The target was the bacterial small ribosomal subunit protein bS16.

Target sequence: MVKIRLKRMGKKRKPFYHVVVADARTARDGKIIDKVGTYDPMTTPSTINIDLEKVTTWIKNGAKPTETAKKLIDIAEKAGK

Starting nanobody, numbered sequentially along its chain: QVQLQESGGGLVQPGGSLRLSCAASGDTSFLNVYGWYRQAPGHQRELVAVKLGERGELYTESVKGRFTISRDNARKMVYLQMNSLKPEDTAVYYCNAVGSSGYDGDGDEYSYWGQGTQVTVSS

Structure prediction before any mutation:
Amino acid sequence: MVKIRLKRMGKKRKPFYHVVVADARTARDGKIIDKVGTYDPMTTPSTINIDLEKVTTWIKNGAKPTETAKKLIDIAEKAGK
Amino acid sequence: QVQLQESGGGLVQPGGSLRLSCAASGDTSFLNVYGWYRQAPGHQRELVAVKLGERGELYTESVKGRFTISRDNARKMVYLQMNSLKPEDTAVYYCNAVGSSGYDGDGDEYSYWGQGTQVTVSS
Repeated sequence: MVKIRLKRMGKKRKPFYHVVVADARTARDGKIIDKVGTYDPMTTPSTINIDLEKVTTWIKNGAKPTETAKKLIDIAEKAGK
Repeated sequence: QVQLQESGGGLVQPGGSLRLSCAASGDTSFLNVYGWYRQAPGHQRELVAVKLGERGELYTESVKGRFTISRDNARKMVYLQMNSLKPEDTAVYYCNAVGSSGYDGDGDEYSYWGQGTQVTVSS
């Protein structure tokens, strides 16, 4: 099963997230199929960038977003990005 | 097992303020994402605000600048401060919490919901 989820990047105490498409059966450091966005909680205000066209295409093709990813996608959609 | 209980709803005039509280109980150590949702009569439930970790705060466009989500980890509380309330904010407000058994969301994800608290903004 293919999932859309957050993957933590960046340095210790400087969290930064990629929003990625990955096979749910792989380990957490397993194969990343695609990158569809970023989330930076350290900016003021927090910065979210999601490629909604890619996300829509992946969901249409059967990818399942995690509960956390759904929240970010929802926010991005309503912001018009 | 996790339980969430909302409180702080009520009747308020337009322009008023309310503070909603969400008390989490049970084994909450794996909870790392909190949200507030609302559902108005005749509408689907919609996301209002997200608290992700210690610093991440995101809001739907209709509440930006008016609502603030916050978290008190010592008290196991999540809050929604609602200012400049409008009649369209009338809804049942639900607390949501999400946790993962794996690293950075790659394990099983568990989602928990409260029973809701009514907010009515009426002139």

All structures and binding effects described here came from computation, not from measurement.

The first variant had valine in place of the binder's Leu58, in CDR2, and histidine in place of Glu109, in CDR3. Leu58 had rested against the target's Tyr39, Ile48, Leu72 and Ile75, while Glu109 had hydrogen-bonded to the target's Thr68 and the backbone of Glu67 and Thr68. The pair was predicted to destabilize the complex greatly, and the starting design remained the current lead. No reliable pose emerged. Shortening a hydrophobic side chain or removing the carboxylate could each have been responsible.

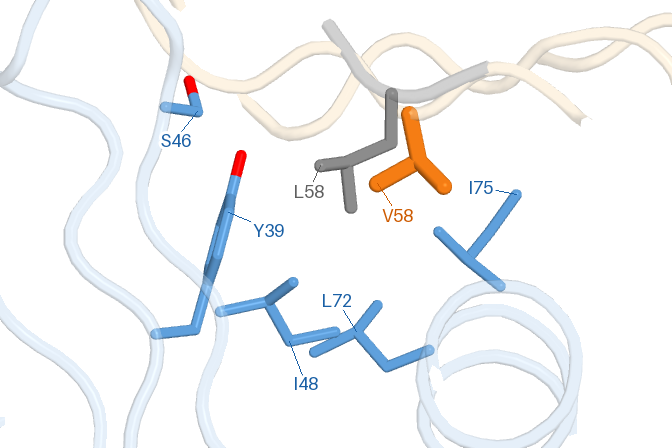
Valine in place of Leu58, overlaid on the earlier pose near target Tyr39, Ile48, Leu72 and Ile75, with the old side chain gray, the new one orange and target residues blue. Throughout, dashed lines are the polar contacts of just the one model drawn; only those that persist from model to model count as bonds in the text.

Next came aspartate in place of Tyr103, a CDR3 residue that lay against the target's Arg28. Predicted binding was essentially unchanged, and the substitution was not kept. Asp103 made no lasting contact despite its complementary charge, suggesting that the tyrosine's contact had contributed little.

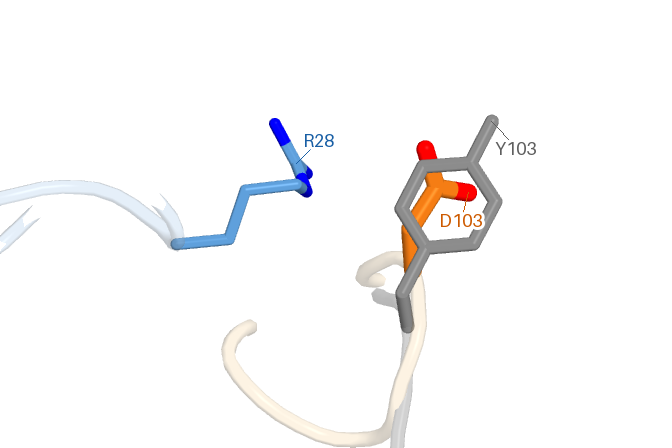
Aspartate in place of Tyr103, with target Arg28.

Tryptophan was tried in place of Asp106, another CDR3 residue touching the target's Arg28. This was predicted to stabilize the complex, and the variant became the current lead. Trp106 lay against the target's Arg5, Lys7, Ala27 and Arg28, hydrogen-bonded to the backbone of Thr26, and bonded to Arg5 through its own backbone. The broad indole probably suited this basic patch because arginine and lysine offer long aliphatic stems to rest on.

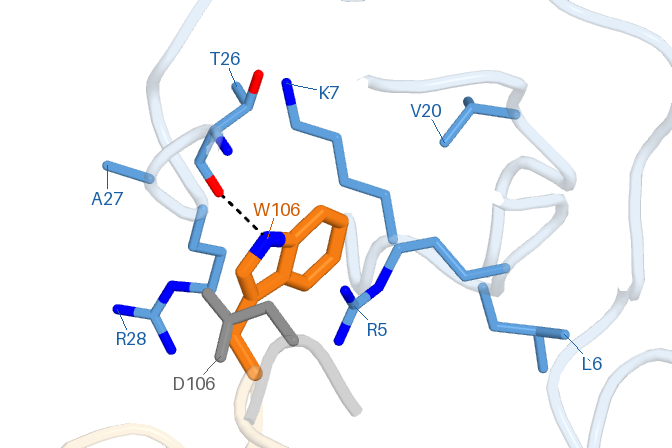
Tryptophan in place of Asp106, among target Arg5, Lys7, Thr26, Ala27 and Arg28.

One variant combined leucine in place of Arg55, a CDR2 residue contacting the target's Met42, with glutamate in place of Trp106, which had covered the basic patch. It was predicted to impair binding severely and was dropped. Its placement on the target was uncertain. A carboxylate may have been a poor replacement for the ring, although Leu55 could have shared the blame.

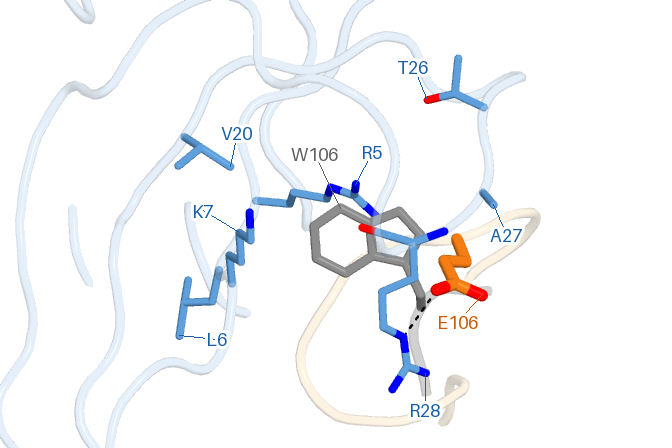
Glutamate in place of Trp106, near target Arg5, Lys7, Thr26, Ala27 and Arg28.

Proline was put in place of Gly105, a CDR3 residue that only grazed the target's Arg5. The complex was predicted to be about as stable as before, so the lead stood. Pro105 also just brushed Arg5. The binder's Trp106 lost its backbone bond to that arginine, and Tyr37 and Leu52 lost packing against the target's Lys71 and Tyr17, respectively, apparently at little net cost.

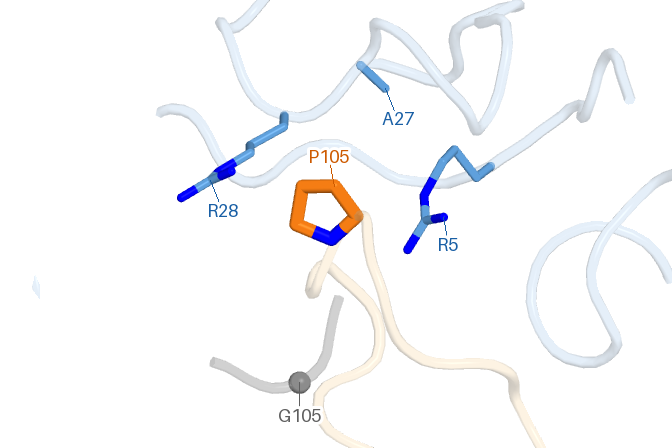
Proline in place of Gly105, the old binder overlaid on the new pose, with target Arg5, Ala27 and Arg28.

Another variant carried only proline in place of Glu109, whose hydrogen bonds reached the target's Glu67 and Thr68. It was predicted to destabilize the complex sharply and was discarded. No dependable pose was found. Exposed backbone NH groups at the start of a helix favor an acceptor such as a carboxylate, which proline lacks, and its ring may also have strained the loop.

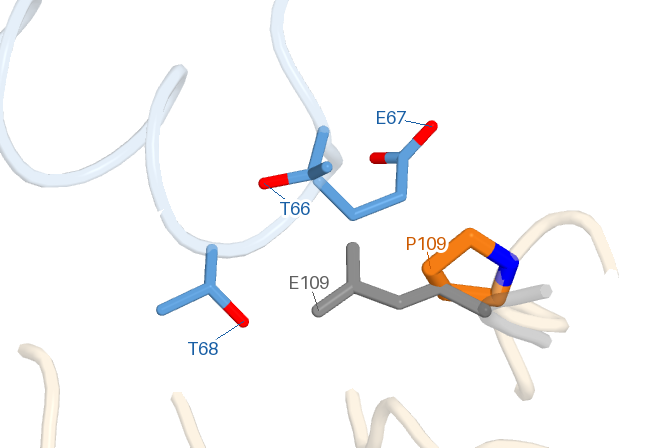
Proline in place of Glu109, overlaid on the earlier pose near target Thr66, Glu67 and Thr68.

Two CDR3 substitutions followed: tyrosine in place of Asp104, which had formed a salt bridge with the target's Arg28, and aspartate in place of Ser111, which had touched the target's Glu67. Together they were predicted to impair binding, and neither was retained. Tyr104 scarcely reached Arg28, and Asp111 put a negative charge beside Glu67. The lost bridge, the repulsion or both plausibly outweighed small contact gains elsewhere.

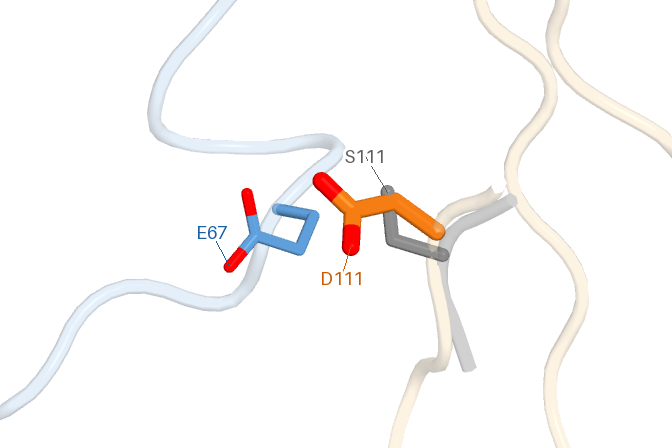
Aspartate in place of Ser111, beside target Glu67.

Asparagine in place of Asp104, the partner of the target's Arg28, was then tested alone. This was predicted to impair binding greatly, and the lead was unchanged. Asn104 held no steady contact with the target. Since the two side chains are nearly identical in size, the negative charge was probably what mattered.

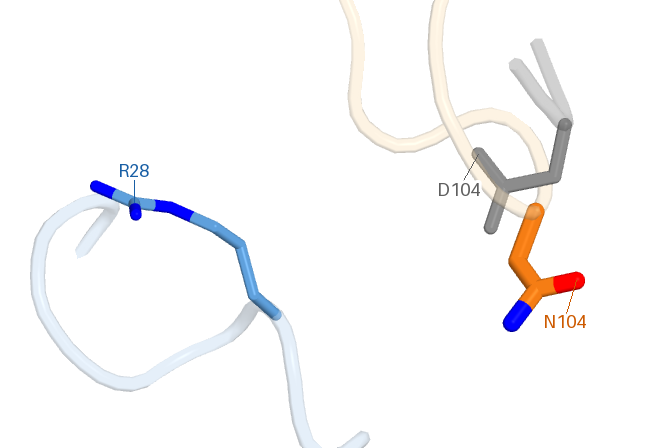
Asparagine in place of Asp104, with target Arg28.

The next variant had phenylalanine in place of Leu52, in CDR2, and glutamate in place of Ser111. Leu52 had contacted the target's Tyr17 and Tyr39, and Ser111 its Glu67. The combination was predicted to improve binding and became the current lead. Phe52 kept both tyrosines and also reached the target's Leu6 and Thr68. Glu111 still sat near the like charge of Glu67, but formed a salt bridge with the target's Lys71, which the shorter aspartate had not done. Either fuller packing or the new bridge could have supplied the gain.

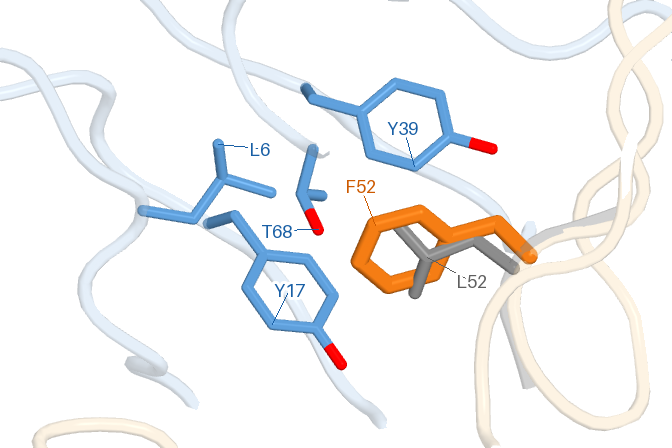
Phenylalanine in place of Leu52, among target Leu6, Tyr17, Tyr39 and Thr68.

Valine in place of Asn96, in CDR3, was paired with leucine in place of Glu111. Both old residues had engaged the target's Lys71, by a hydrogen bond and a salt bridge respectively. The variant was predicted to destabilize the complex severely and was set aside. It had no trustworthy pose, perhaps because hydrocarbon side chains could not satisfy the lysine's charged tip.

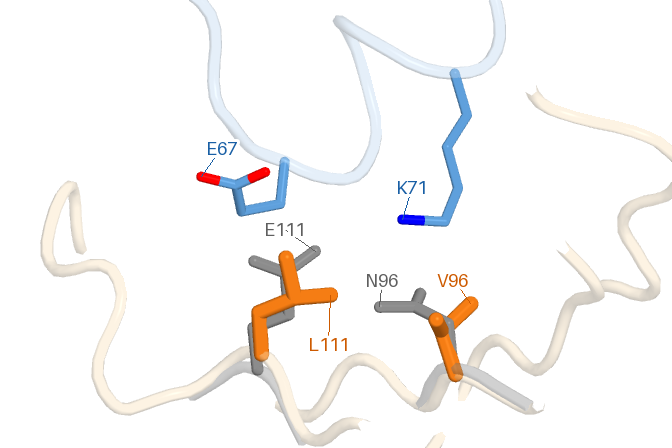
Valine in place of Asn96 and leucine in place of Glu111, overlaid on the earlier pose near target Glu67 and Lys71.

Leucine in place of Phe52, which had touched the target's Leu6, Tyr17, Tyr39 and Thr68, came with aspartate in place of Tyr110, a CDR3 residue without stable target contacts. These were predicted to impair binding greatly and were not carried forward. Leu52 retained only the tyrosines, and Asp110 made no lasting contact. The binder's Asp108 gained a salt bridge to the target's Lys3, but Tyr103 and Trp106 left the target's Arg28. Tyr110 may have helped to shape the loop, though its effect was not isolated.

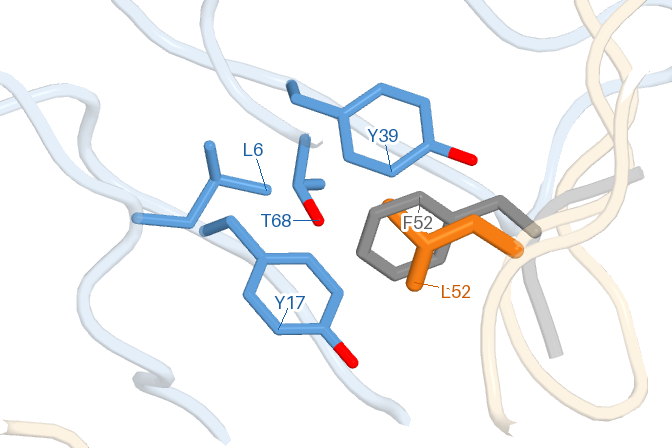
Leucine in place of Phe52, with target Leu6, Tyr17, Tyr39 and Thr68.

Lysine was tried in place of Glu109, the hydrogen-bond partner of the target's Glu67 and Thr68. A large destabilization of the complex was predicted, so glutamate stayed. The binder found no convincing pose. Although lysine might seem a match for Glu67, it cannot accept hydrogen bonds from backbone NH groups, which was probably the more important role.

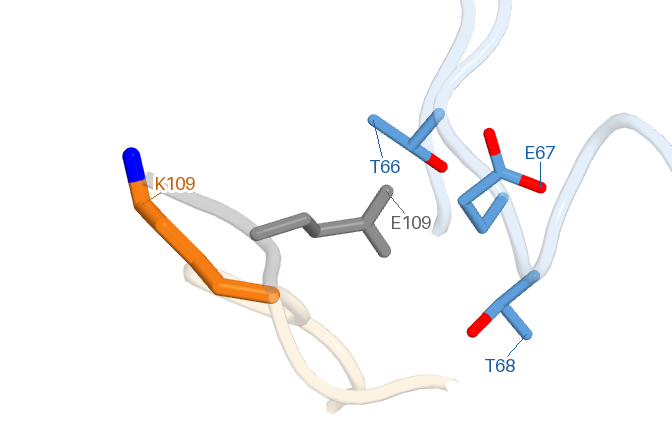
Lysine in place of Glu109, near target Thr66, Glu67 and Thr68.

Leucine in place of Phe52 was also combined with isoleucine in place of Trp106. The phenylalanine had lain among the target's Leu6, Tyr17, Tyr39 and Thr68, and the tryptophan against its Arg5 and Arg28. This variant was predicted to impair binding and was dropped. Leu52 touched only Tyr39, while Ile106 contacted Ala27 and Arg28 but missed Arg5. The smaller aliphatic side chains seemingly covered less of the target than the rings had.

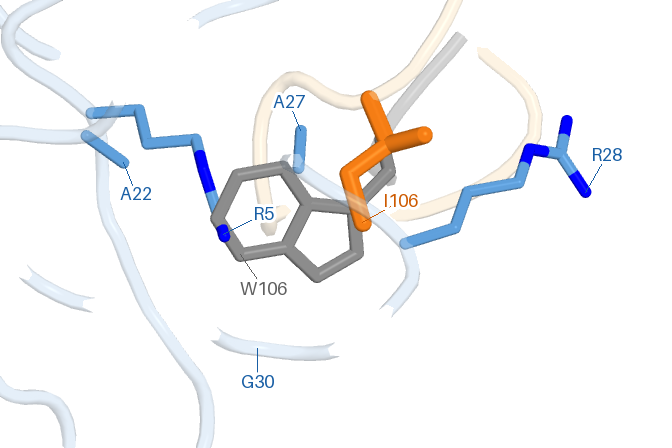
Isoleucine in place of Trp106, with target Arg5, Ala27 and Arg28.

Glutamine in place of Asn96, which had bonded to the target's Lys71, was tested with tyrosine in place of Glu109, which had bonded to its Glu67 and Thr68. The pair was predicted to destabilize the complex drastically and was not kept. No pose could be assigned with confidence. The result matched the other replacements of Glu109, leaving the effect of the longer amide at position 96 unknown.

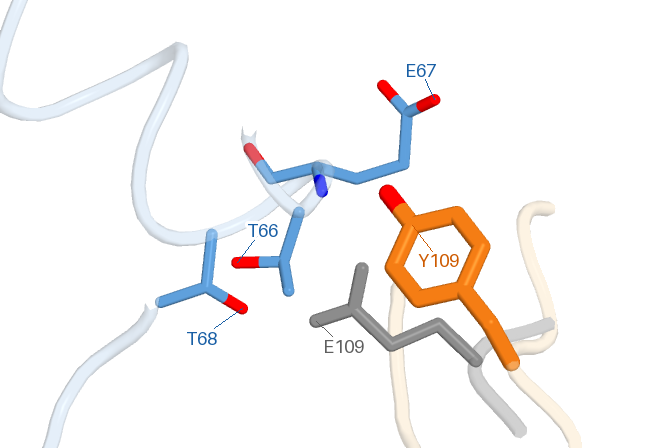
Tyrosine in place of Glu109, overlaid on the earlier pose near target Thr66, Glu67 and Thr68.

A further variant had serine in place of Gly56, a CDR2 residue skimming the target's Tyr39, Pro41 and Ser46, and aspartate in place of Glu111, which bridged to its Lys71. It was predicted to impair binding severely, and the lead held. The pose was unresolved. Aspartate may have been too short to reach the lysine while still repelling the target's Glu67, or serine may have crowded a tight spot.

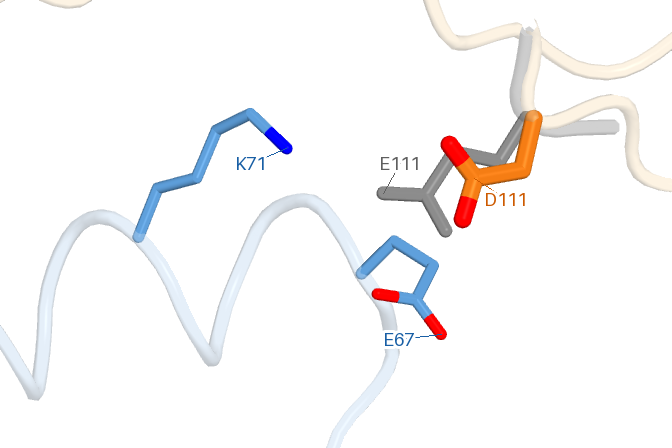
Aspartate in place of Glu111, overlaid on the earlier pose near target Glu67 and Lys71.

Serines were put in place of Asp104 and Gly107 in CDR3, which in this lead made only marginal contact with the target's Arg28 and Arg5, respectively. They were predicted to destabilize the complex greatly and were discarded. Ser104 bonded to Arg5 through its own backbone, and Ser107 had no persistent contact. The contacts did not explain so large a loss, though removing the charge at position 104 had been unfavorable before.

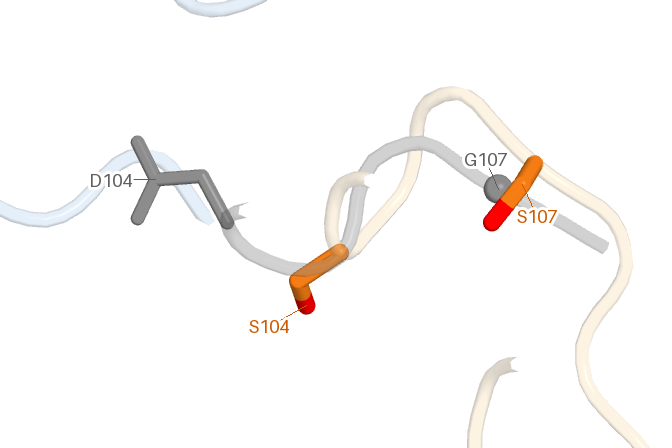
Serines in place of Asp104 and Gly107, the old binder overlaid on the new pose, with no target residue near enough to draw.

Histidine in place of Phe52, the ring against the target's Leu6, Tyr17, Tyr39 and Thr68, was joined by arginine in place of Ser101, a CDR3 residue with no regular target contact. The variant was predicted to stabilize the complex and became the current lead. His52 gave up Leu6 and Thr68 but kept both tyrosines and hydrogen-bonded to Tyr39. The binder's Arg55 and Glu57 gained hydrogen bonds to the backbone of the target's Met42 and Ser46, respectively. A polar ring may have seated CDR2 better, but an indirect contribution from Arg101, which made no steady contact, could not be excluded.

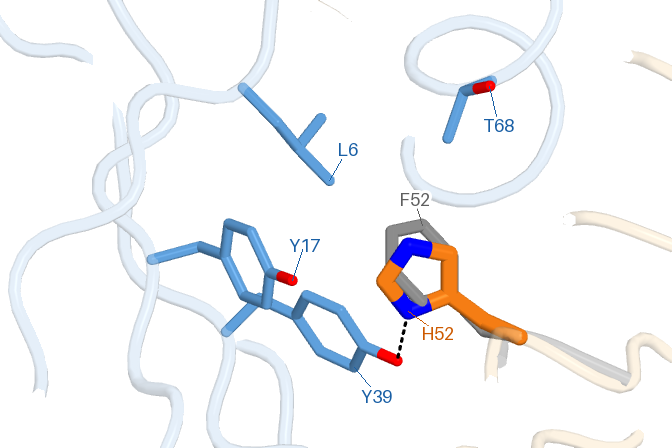
Histidine in place of Phe52, among target Leu6, Tyr17, Tyr39 and Thr68.

Phenylalanine was placed instead of Val50, a CDR2 residue resting on the target's Lys71. Predicted binding stayed about level, and valine was retained. Phe50 additionally reached the target's Leu72, but the newly gained bonds to its Met42 and Ser46 disappeared, so gains and losses may have cancelled.

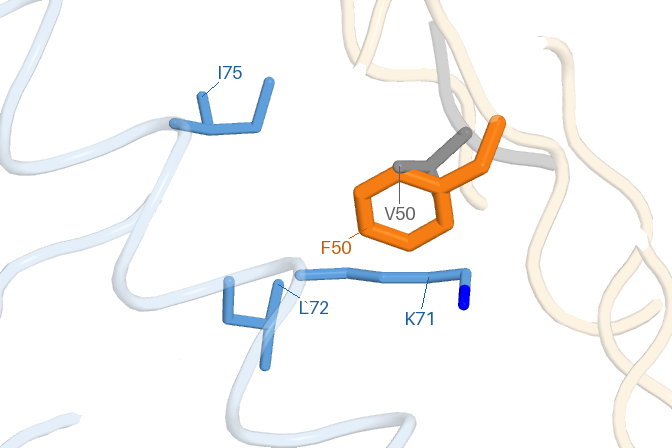
Phenylalanine in place of Val50, with target Lys71, Leu72 and Ile75.

The best design overall carried His52, Arg101, Trp106 and Glu111. It had a confidently modelled interface and was predicted to bind far better than the starting nanobody.

Final sequence: QVQLQESGGGLVQPGGSLRLSCAASGDTSFLNVYGWYRQAPGHQRELVAVKHGERGELYTESVKGRFTISRDNARKMVYLQMNSLKPEDTAVYYCNAVGSRGYDGWGDEYEYWGQGTQVTVSS

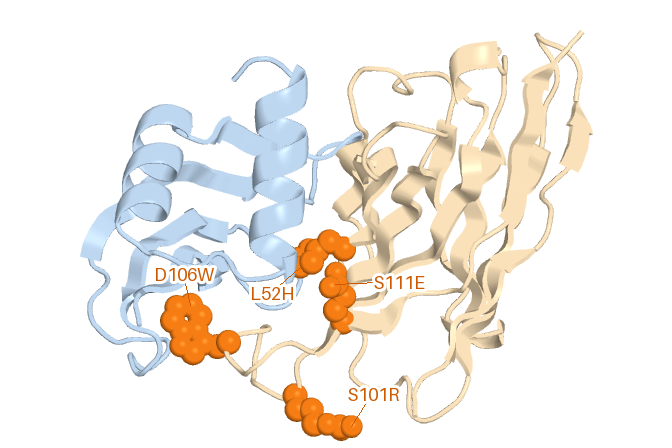
The whole final complex, with the target pale blue, the binder pale orange and the substituted side chains as orange spheres.

Against bS16, the predictions favored glutamate at binder position 109, bonding to the target's backbone at Glu67 and Thr68. They favored polar partners for the target's Lys71, supplied by Tyr37, Asn96 and Glu111, with the last long enough to form a salt bridge. The target's basic patch around Arg5, Lys7 and Arg28 suited tryptophan at binder position 106 and aspartate at 104, which paired with the target's Arg8 in the final model. The best variants had a ring at position 52 against the target's Tyr17 and Tyr39, and kept Leu47 and Leu58 on the hydrophobic surface around its Ile75. The changes to avoid were replacing Glu109 or neutralizing Asp104 and, on evidence from paired substitutions only, shrinking Trp106 or removing the polar groups around the target's Lys71.